The starting design is a nanobody of 124 residues, modelled against a sequence from the ammonia monooxygenase of Chromatiaceae, possibly a single domain of that protein.

Target sequence: MGSSVIATCSACGYQSEPLMIGGGMADFHALCAFPAYCAKGNHLLTINLFDDPCRCRTHRAVALPYNDPALVGEAGRNIVVSWNFDNRTAILTDGRYFCPACHQNTLSFADYGLMWD

Starting nanobody: QVQLQESGGGLVQAGGSLKLSCTASGLVSSIKTMGWFRQIARKKREFVASIILIDDVTNYLDSVKGRFIISRDDAKNTLYLQMNSLKPEDTAVYYCAASPRIGKLKEEKDYDYWGQGTQVTVSS

This is the structural model for those sequences.
């Protein structure tokens, strides 16, 4: 069962669609969905962390997963999501992240509450 | 381990122009954002301009917008600040700064690496 988050920017009001996180029961060996930033397209998207490198298919460019230190402005104290997969762990915290709309480190992730397969 | 070296400071008359340079060396591939700060007298360093290296998005202090232009040359690992229409209140020590984070970074604490500074003096 995968989970979901929503990203909101406290400075500019940007809000994402619900973002699918992790992997479904059938796909957990091959899929870990996670938010990423595509600089070429200047947008937030969902990618698969099993890909190396992660790519934005629309812009055919490398995308940075949001746990990349380059996108973390301030580390949070609490975990919002944590996914263990293939001897790795993907984490988003309640810290401050890079906002694709205003380019300030004012984006936050919150649990959306939707589960998915 | 990033080292930053500024150059191009000096004395200029009000209304004049000056172009500052900052050459980066060391682990330059780790740098995602670069910027310029200035320090007047013994005050806290003031943000002047920044540029995000992956997409060239810039940010400026309001009082320098339209007068200062930040730019870069990736081949030379060099950051520039073109300063036009200089005023006496632009007199300061100018510092180059670099950060491994992406964003419009305006605070001293956002930048990990700093140059030694170059003096700019604008006479009336």
């Amino acid at each position: 069962m995968g989970s979901s988050v929503i990203a909101t920017c406290s400075a500019c009001g940007y809000q994402s669609e619900p973002l699918m996180i992790g992997g479904g029961m059938a796909d957990f060996h091959a899929l870990c969905a996670f938010p990423a930033y595509c600089a070429k397209g200047n947008h937030l998207l969902t990618i698969n962390l099993f890909d190396d490198p992660c790519r934005c298919r629309t812009h055919r460019a490398v995308a940075l997963p949001y746990n990349d230190p380059a996108l973390v402005g301030e580390a949070g104290r609490n975990i919002v999501v944590s996914w263990n997969f293939d001897n790795r762990t993907a984490i988003l915290t309640d810290g401050r992240y890079f906002c694709p709309a205003c380019h300030q480190n004012t984006l936050s992730f919150a649990d959306y509450g939707l589960m998915w397969d | 381990q990033v080292q930053l070296q500024e150059s191009g400071g000096g004395l200029v008359q009000a209304g004049g122009s000056l172009k500052l340079s900052c050459t980066a060396s060391g682990l330059v591939s780790s740098i995602k954002t670069m910027g310029w700060f200035r320090q007047i007298a013994r005050k806290k360093r003031e943000f002047v301009a920044s540029i995000i290296l992956i997409d060239d998005v810039t940010n400026y202090l309001d009082s320098v917008k339209g007068r200062f232009i930040i730019s870069r040359d990736d081949a030379k690992n060099t950051l520039y600040l073109q300063m036009n229409s200089l005023k006496p209140e632009d007199t300061a020590v100018y510092y180059c700064a670099a950060s491994p984070r992406i964003g419009k970074l305006k605070e001293e604490k956002d930048y990990d690496y700093w140059g030694q500074g170059t003096q700019v003096t604008v006479s009336s």

The nanobody sits on the target through CDR2 and CDR3, with residues numbered sequentially along each chain rather than by an antibody scheme. In CDR2, I52 and V57 rest against the target's H103, and I54 against its A39. In CDR3, I102 packs against the target's helical A70 and strand residue F98 and makes a backbone-to-backbone hydrogen bond with A70, while K104 lies along the target's H103 and bonds to it in the same way. Every structure here is predicted, and every verdict on binding is computed from those structures rather than measured.

The first round makes the CDR3 mutation R101K, which scores about level with the start. Arginine only grazes the target's P69, A70, V72 and G73, whereas lysine forms a hydrogen bond to the backbone of G73. The exchange keeps the positive charge, and the new bond brings no evident advantage, so the starting sequence remains the working design.

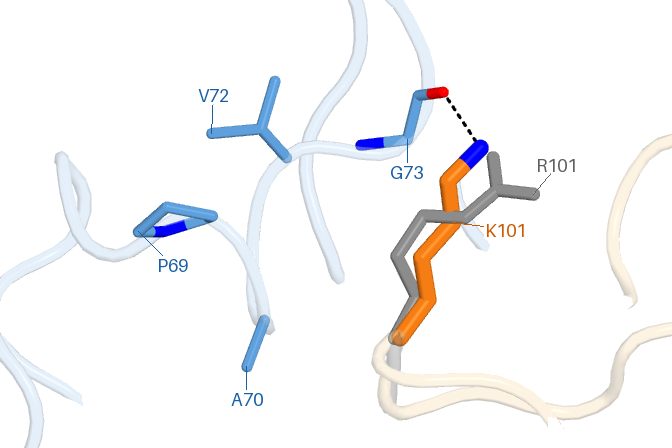
R101K beside the target's P69, A70, V72 and G73, with the old side chain in gray, the new one in orange and target residues in blue. The close-ups each come from a single predicted structure, whose polar contacts are dashed; only those that persist from model to model count as bonds in the text.

D55T + P100F, pairing a CDR2 mutation with one in CDR3, is a predicted gain and becomes the working design. Residue 55 trades light contact with the target's Y37 and H103 for equally light contact with Y37 and A39. Phenylalanine at 100 brushes the target's P69 as well as A70. Elsewhere in the binder, R101 settles against A70 and I52 leaves H103. Shedding a charge near nonpolar residues could help, as could replacing a rigid proline with an aromatic side chain, but neither mutation can be credited separately.

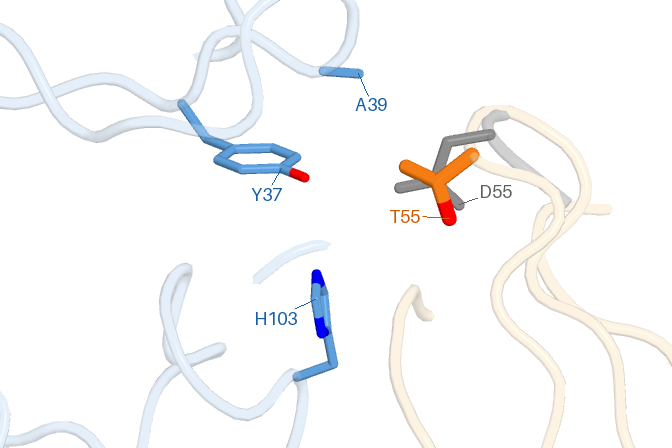
D55T with the target's Y37, A39 and H103.

In round three, I31Y in CDR1 leaves the prediction essentially unchanged and is not kept. Neither isoleucine nor tyrosine holds a steady contact with the target, so the added ring appears to have nothing to work on in this design.

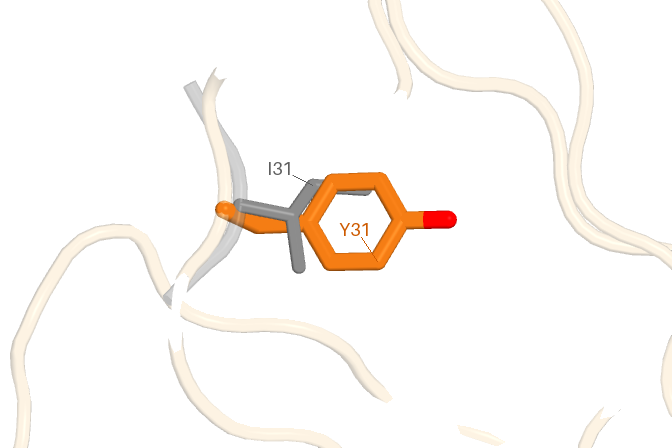
I31Y, with no target residue close enough to be drawn.

G103E, in CDR3, is expected to hurt badly. The binder's glycine lies lightly against the target's F98 and H103, between the two binder residues that make backbone hydrogen bonds. With glutamate there, the complex can no longer be modelled with confidence. A long, charged side chain probably finds no room where the chains approach so closely.

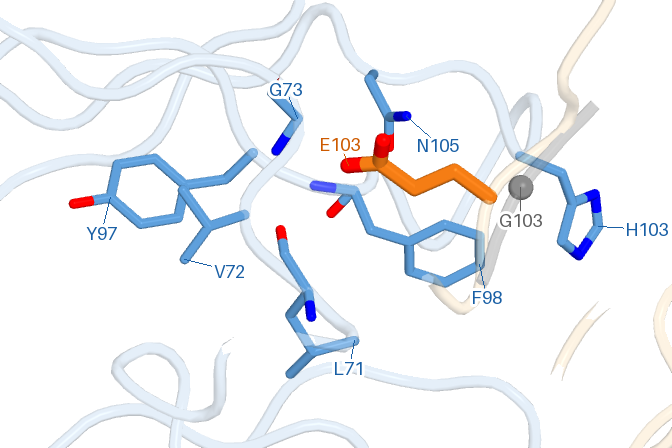
G103E laid onto the earlier design's pose, near the target's F98, H103 and N105.

Round five tries F100Y + I102V, which scores below the working design. Tyrosine skims the target's P69 and A70 just as phenylalanine does. Valine keeps the backbone bond to A70 and the packing on A70 and F98, and adds L71, while the binder's R101 loses its hold on A70. The smaller side chain at 102 may fill its space less well, or the hydroxyl at 100 may be unwelcome, but the contacts do not settle which.

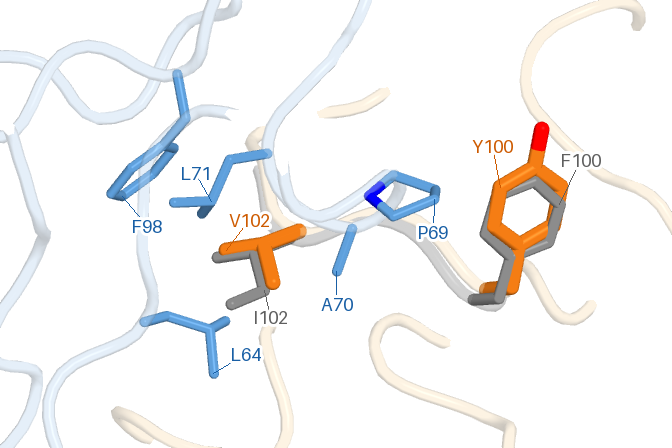
F100Y + I102V with the target's L64, P69, A70, L71 and F98.

With V57G in CDR2 comes a large predicted loss. Valine packs against the target's H103, and the glycine variant has no reliable placement on the target. Removing the side chain takes away a nonpolar surface for the histidine and may also loosen CDR2.

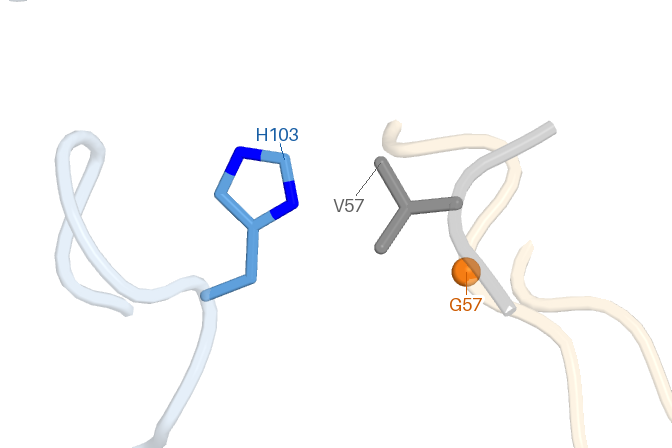
V57G next to the target's H103.

The CDR3 pair F100K + K104L falls far below the working design, and its binding mode is uncertain. It puts a charge where phenylalanine brushes the target's nonpolar P69 and A70, and a shorter, branched side chain where lysine lies along the target's H103. Leucine could in principle keep the backbone bond, so side-chain fit or charge is the likelier problem, at either position or both.

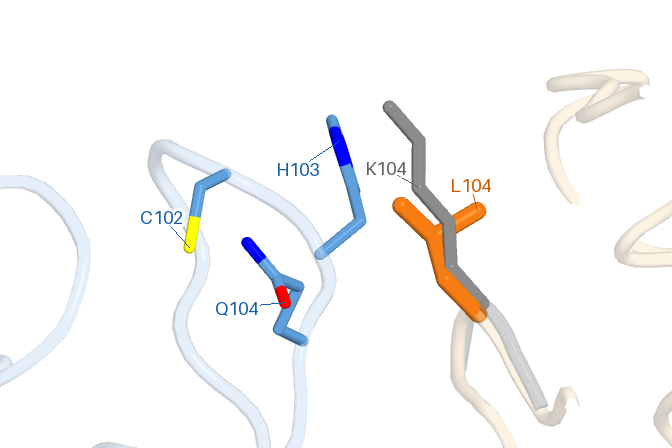
K104L laid onto the earlier design's pose, beside the target's C102, H103 and Q104.

Round eight introduces I54T + T55N in CDR2, and the predicted loss is large. Beforehand, I54 packs on the target's A39 and T55 just reaches Y37 and A39; afterwards, no dependable pose emerges. Both mutations make this edge of the binder more polar, which plausibly suits an alanine and an aromatic ring poorly, although their effects cannot be separated.

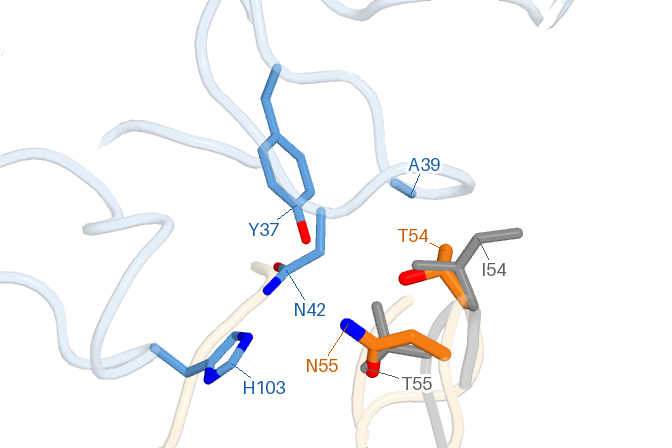
I54T + T55N laid onto the earlier design's pose, with the target's Y37, A39, N42 and H103.

V57L is expected to hurt severely. Leucine is nonpolar like the valine that rests on the target's H103, yet it yields no trustworthy model of the complex. Since both glycine and leucine fare poorly, the position seems to need valine's particular size and its branching close to the backbone, not merely hydrophobicity.

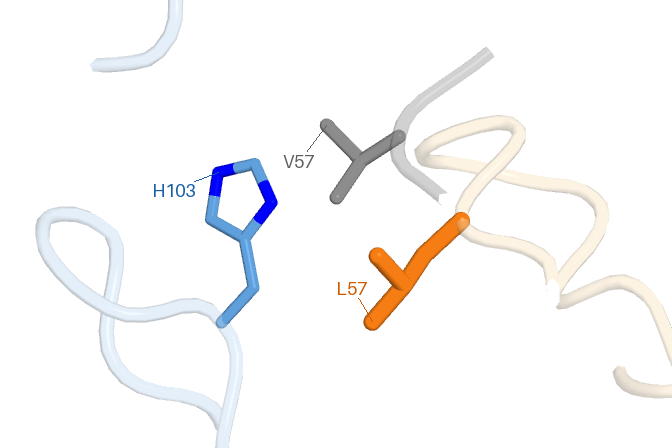
V57L next to the target's H103.

In round ten, G103A scores below the working design. Alanine keeps glycine's faint contacts with the target's F98 and H103 and extends to N105, and the binder's I52 returns to H103. The pose survives, but even a methyl group carries a cost. Taken with glutamate, this suggests a tight space or a backbone shape that glycine adopts most easily.

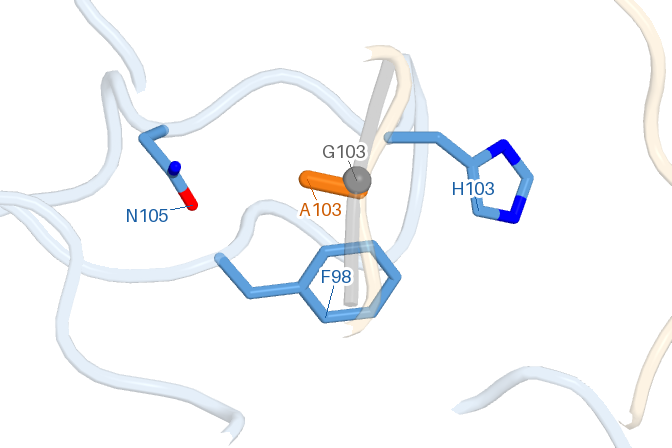
G103A with the target's F98, H103 and N105.

I102L, in CDR3, gives a predicted gain and is carried forward. Leucine retains the backbone bond to the target's A70 and the packing on F98, exchanges packing on A70 for Y37, and gains a hydrogen bond from its backbone to the target's N105. The binder's I52 also regains H103, while R101 comes off A70. Leucine has the same volume as isoleucine but branches farther out, which probably lets it reach both aromatic rings while the backbone settles more favorably.

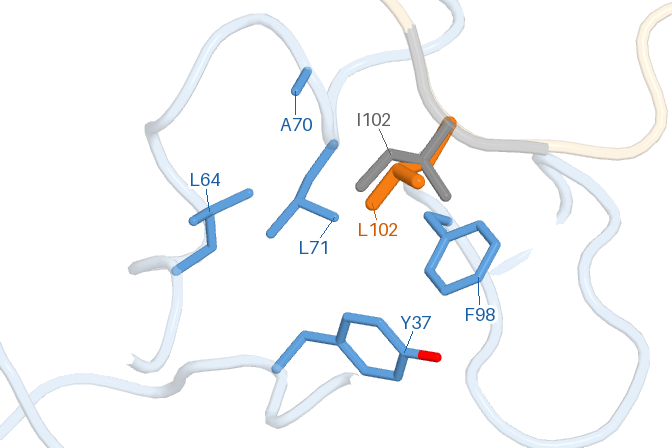
I102L among the target's Y37, L64, A70, L71 and F98.

Round twelve applies I31Y to this updated design, and the predicted outcome is a tie. Once again, neither side chain engages the target steadily, and the working design keeps isoleucine.

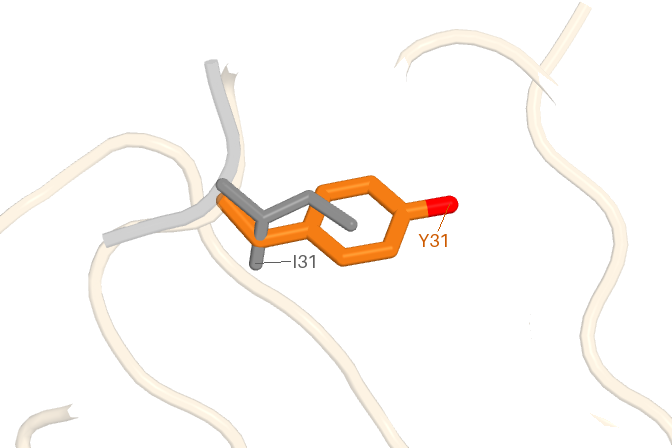
I31Y on the updated design, with no target residue near enough to be drawn.

I31Y + K32F, both in CDR1, scores above the working design and replaces it. Tyrosine now packs against the target's loop residue L64. Lysine at 32 had rested on the target's A70, whereas phenylalanine has no steady contact. In the rest of the binder, F100 closes onto P69, R101 returns to A70 and I52 leaves H103. Because I31Y alone makes no difference on the same background, K32F is needed for the gain, either by itself or in concert with the tyrosine. It may act indirectly, rearranging CDR1 so that the tyrosine can reach L64.

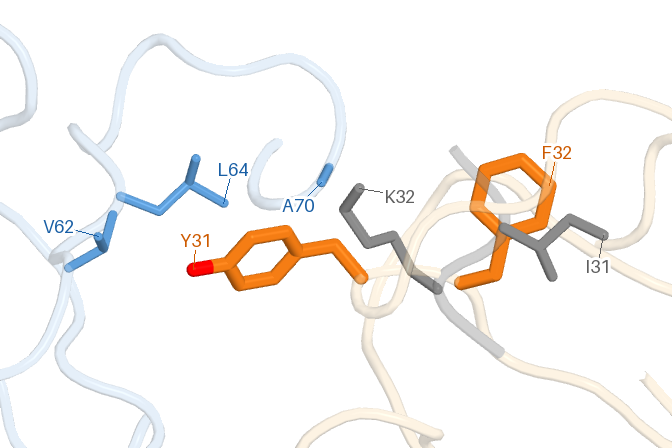
I31Y + K32F with the target's V62, L64 and A70, the old binder laid onto the new pose.

The CDR1 mutation V28T is expected to help, and it joins the working design. Neither valine nor the similarly shaped but more polar threonine has a steady contact with the target. The binder's I52 picks up the target's F98 and R101 releases A70, but these shifts elsewhere do not clearly explain the gain.

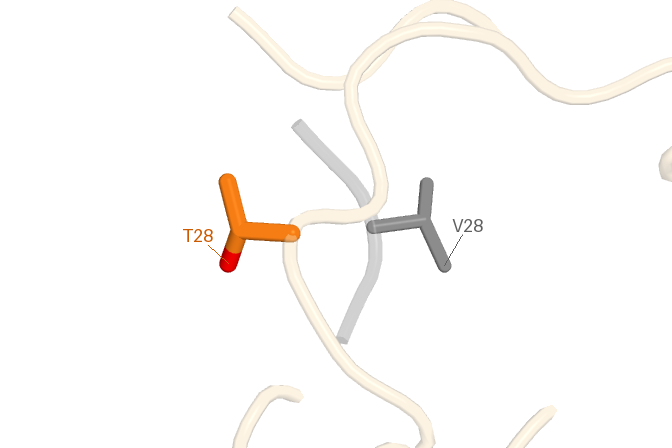
V28T, with no target residue close enough to be drawn.

Round fifteen combines F100V + L105V in CDR3, for a large predicted loss. Both valines stay in glancing contact with the same target residues as their predecessors, P69 and A70 for position 100 and N105 for position 105. The binder's L102 even adds packing on A70, and its K104 on the target's Q104. The contacts therefore offer little explanation; two smaller side chains branched near the backbone may support the shape of CDR3 less well.

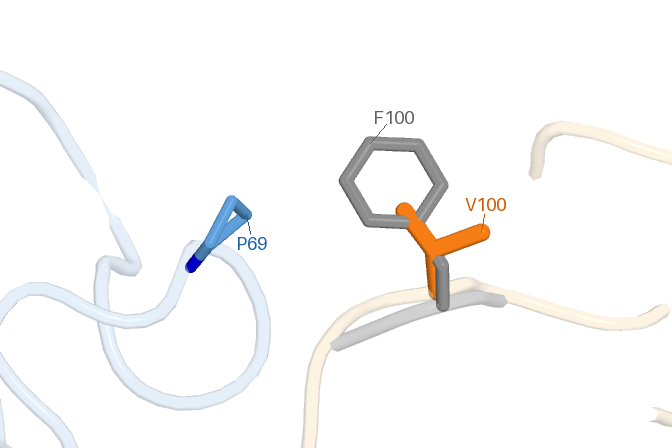
F100V near the target's P69.

Y31G scores far below the working design. Tyrosine packs on the target's L64, and glycine makes no steady contact at all. Although tyrosine is no better than isoleucine while residue 32 is lysine, stripping it away beside F32 is costly, presumably through the lost nonpolar contact, a more flexible CDR1, or both.

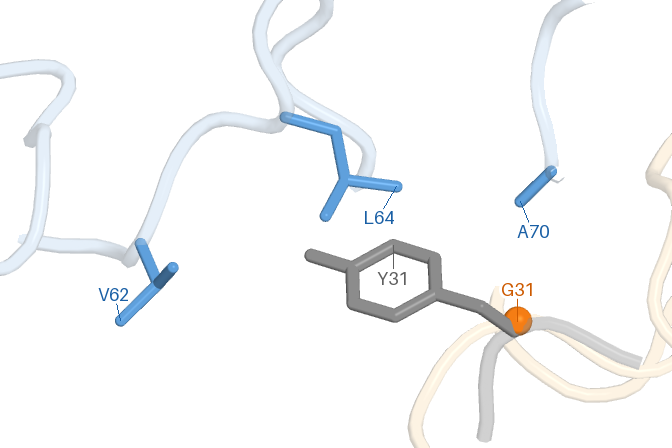
Y31G with the target's V62, L64 and A70.

For Y31T + G103Y, spanning CDR1 and CDR3, the predicted loss is large and no convincing pose remains. Threonine replaces the ring that lies on the target's L64, while a bulky tyrosine replaces the glycine close to the target's F98, H103 and N105. Earlier single mutations show both positions to be sensitive, so either could be responsible.

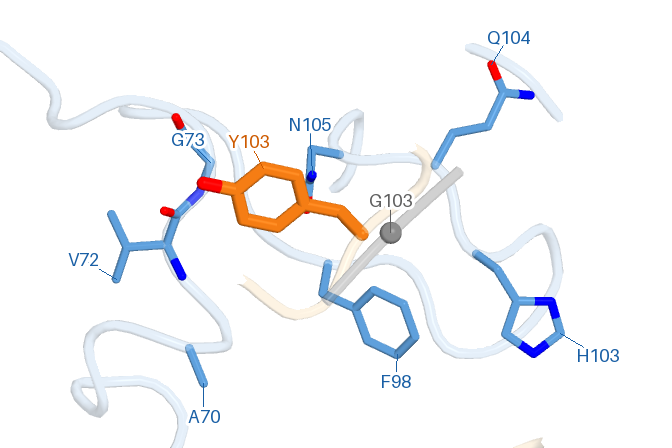
Y31T + G103Y, with G103Y shown laid onto the earlier design's pose near the target's F98, H103 and N105.

L102F is expected to hurt greatly. Leucine in the working design packs on the target's Y37, L71 and F98. Phenylalanine keeps these contacts and the backbone bond to A70, and adds packing on L64 and A70. However, the backbone bond to the target's N105 disappears, and the binder's I52 loses F98. The ring probably overfills the site and displaces CDR3, so that touching more of the target makes for a poorer fit.

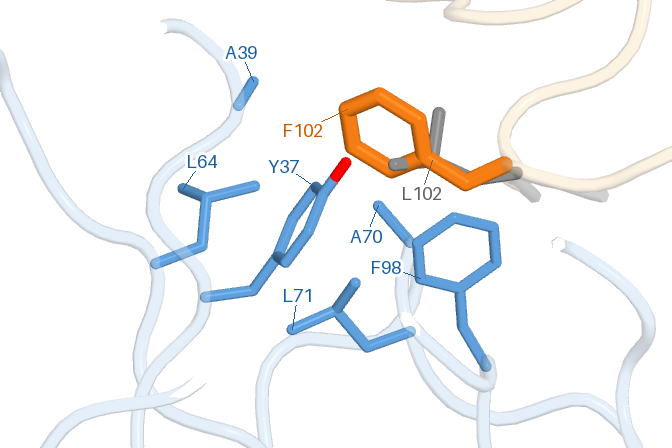
L102F among the target's Y37, A39, L64, A70, L71 and F98.

The best design overall is the one reached in round fourteen, carrying V28T + I31Y + K32F + D55T + P100F + I102L. It scores far above the start, and its interface is predicted with confidence.

Final nanobody: QVQLQESGGGLVQAGGSLKLSCTASGLTSSYFTMGWFRQIARKKREFVASIILITDVTNYLDSVKGRFIISRDDAKNTLYLQMNSLKPEDTAVYYCAASFRLGKLKEEKDYDYWGQGTQVTVSS

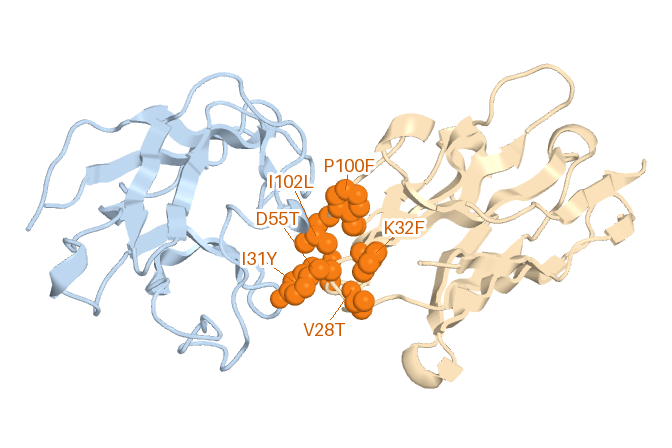
The whole final complex, with the target in pale blue, the binder in pale orange and the side chains that differ from the start as orange spheres.

Against this target, the predictions favor a closely fitted CDR3 that combines nonpolar packing with backbone hydrogen bonds. Binder position 102 does best with leucine, which sits against the target's Y37, L71 and F98 while its backbone bonds to A70 and N105. Position 103 does best as glycine. K104 lies along the target's H103 and bonds to its backbone, and R101 bonds to the backbone of the target's G73, although lysine served equally well at 101 in the starting design. Phenylalanine is the best-supported choice at 100, with the caveat that this position was only ever changed alongside another.

Around that core, the predictions favor nonpolar side chains in CDR2, with I52 on the target's F98, I54 on A39 and specifically valine at 57 on H103. In CDR1 they favor tyrosine at 31 on the target's L64, accompanied by phenylalanine at 32. Threonines at 28 and 55 belong to the preferred design but have no clear contact role. They disfavor adding a side chain at 103, an aromatic ring at 102, glycine or leucine at 57, glycine at 31, and a more polar pair at 54 and 55. At this site, side chains of the right size and shape are expected to do more for binding than additional contacts alone.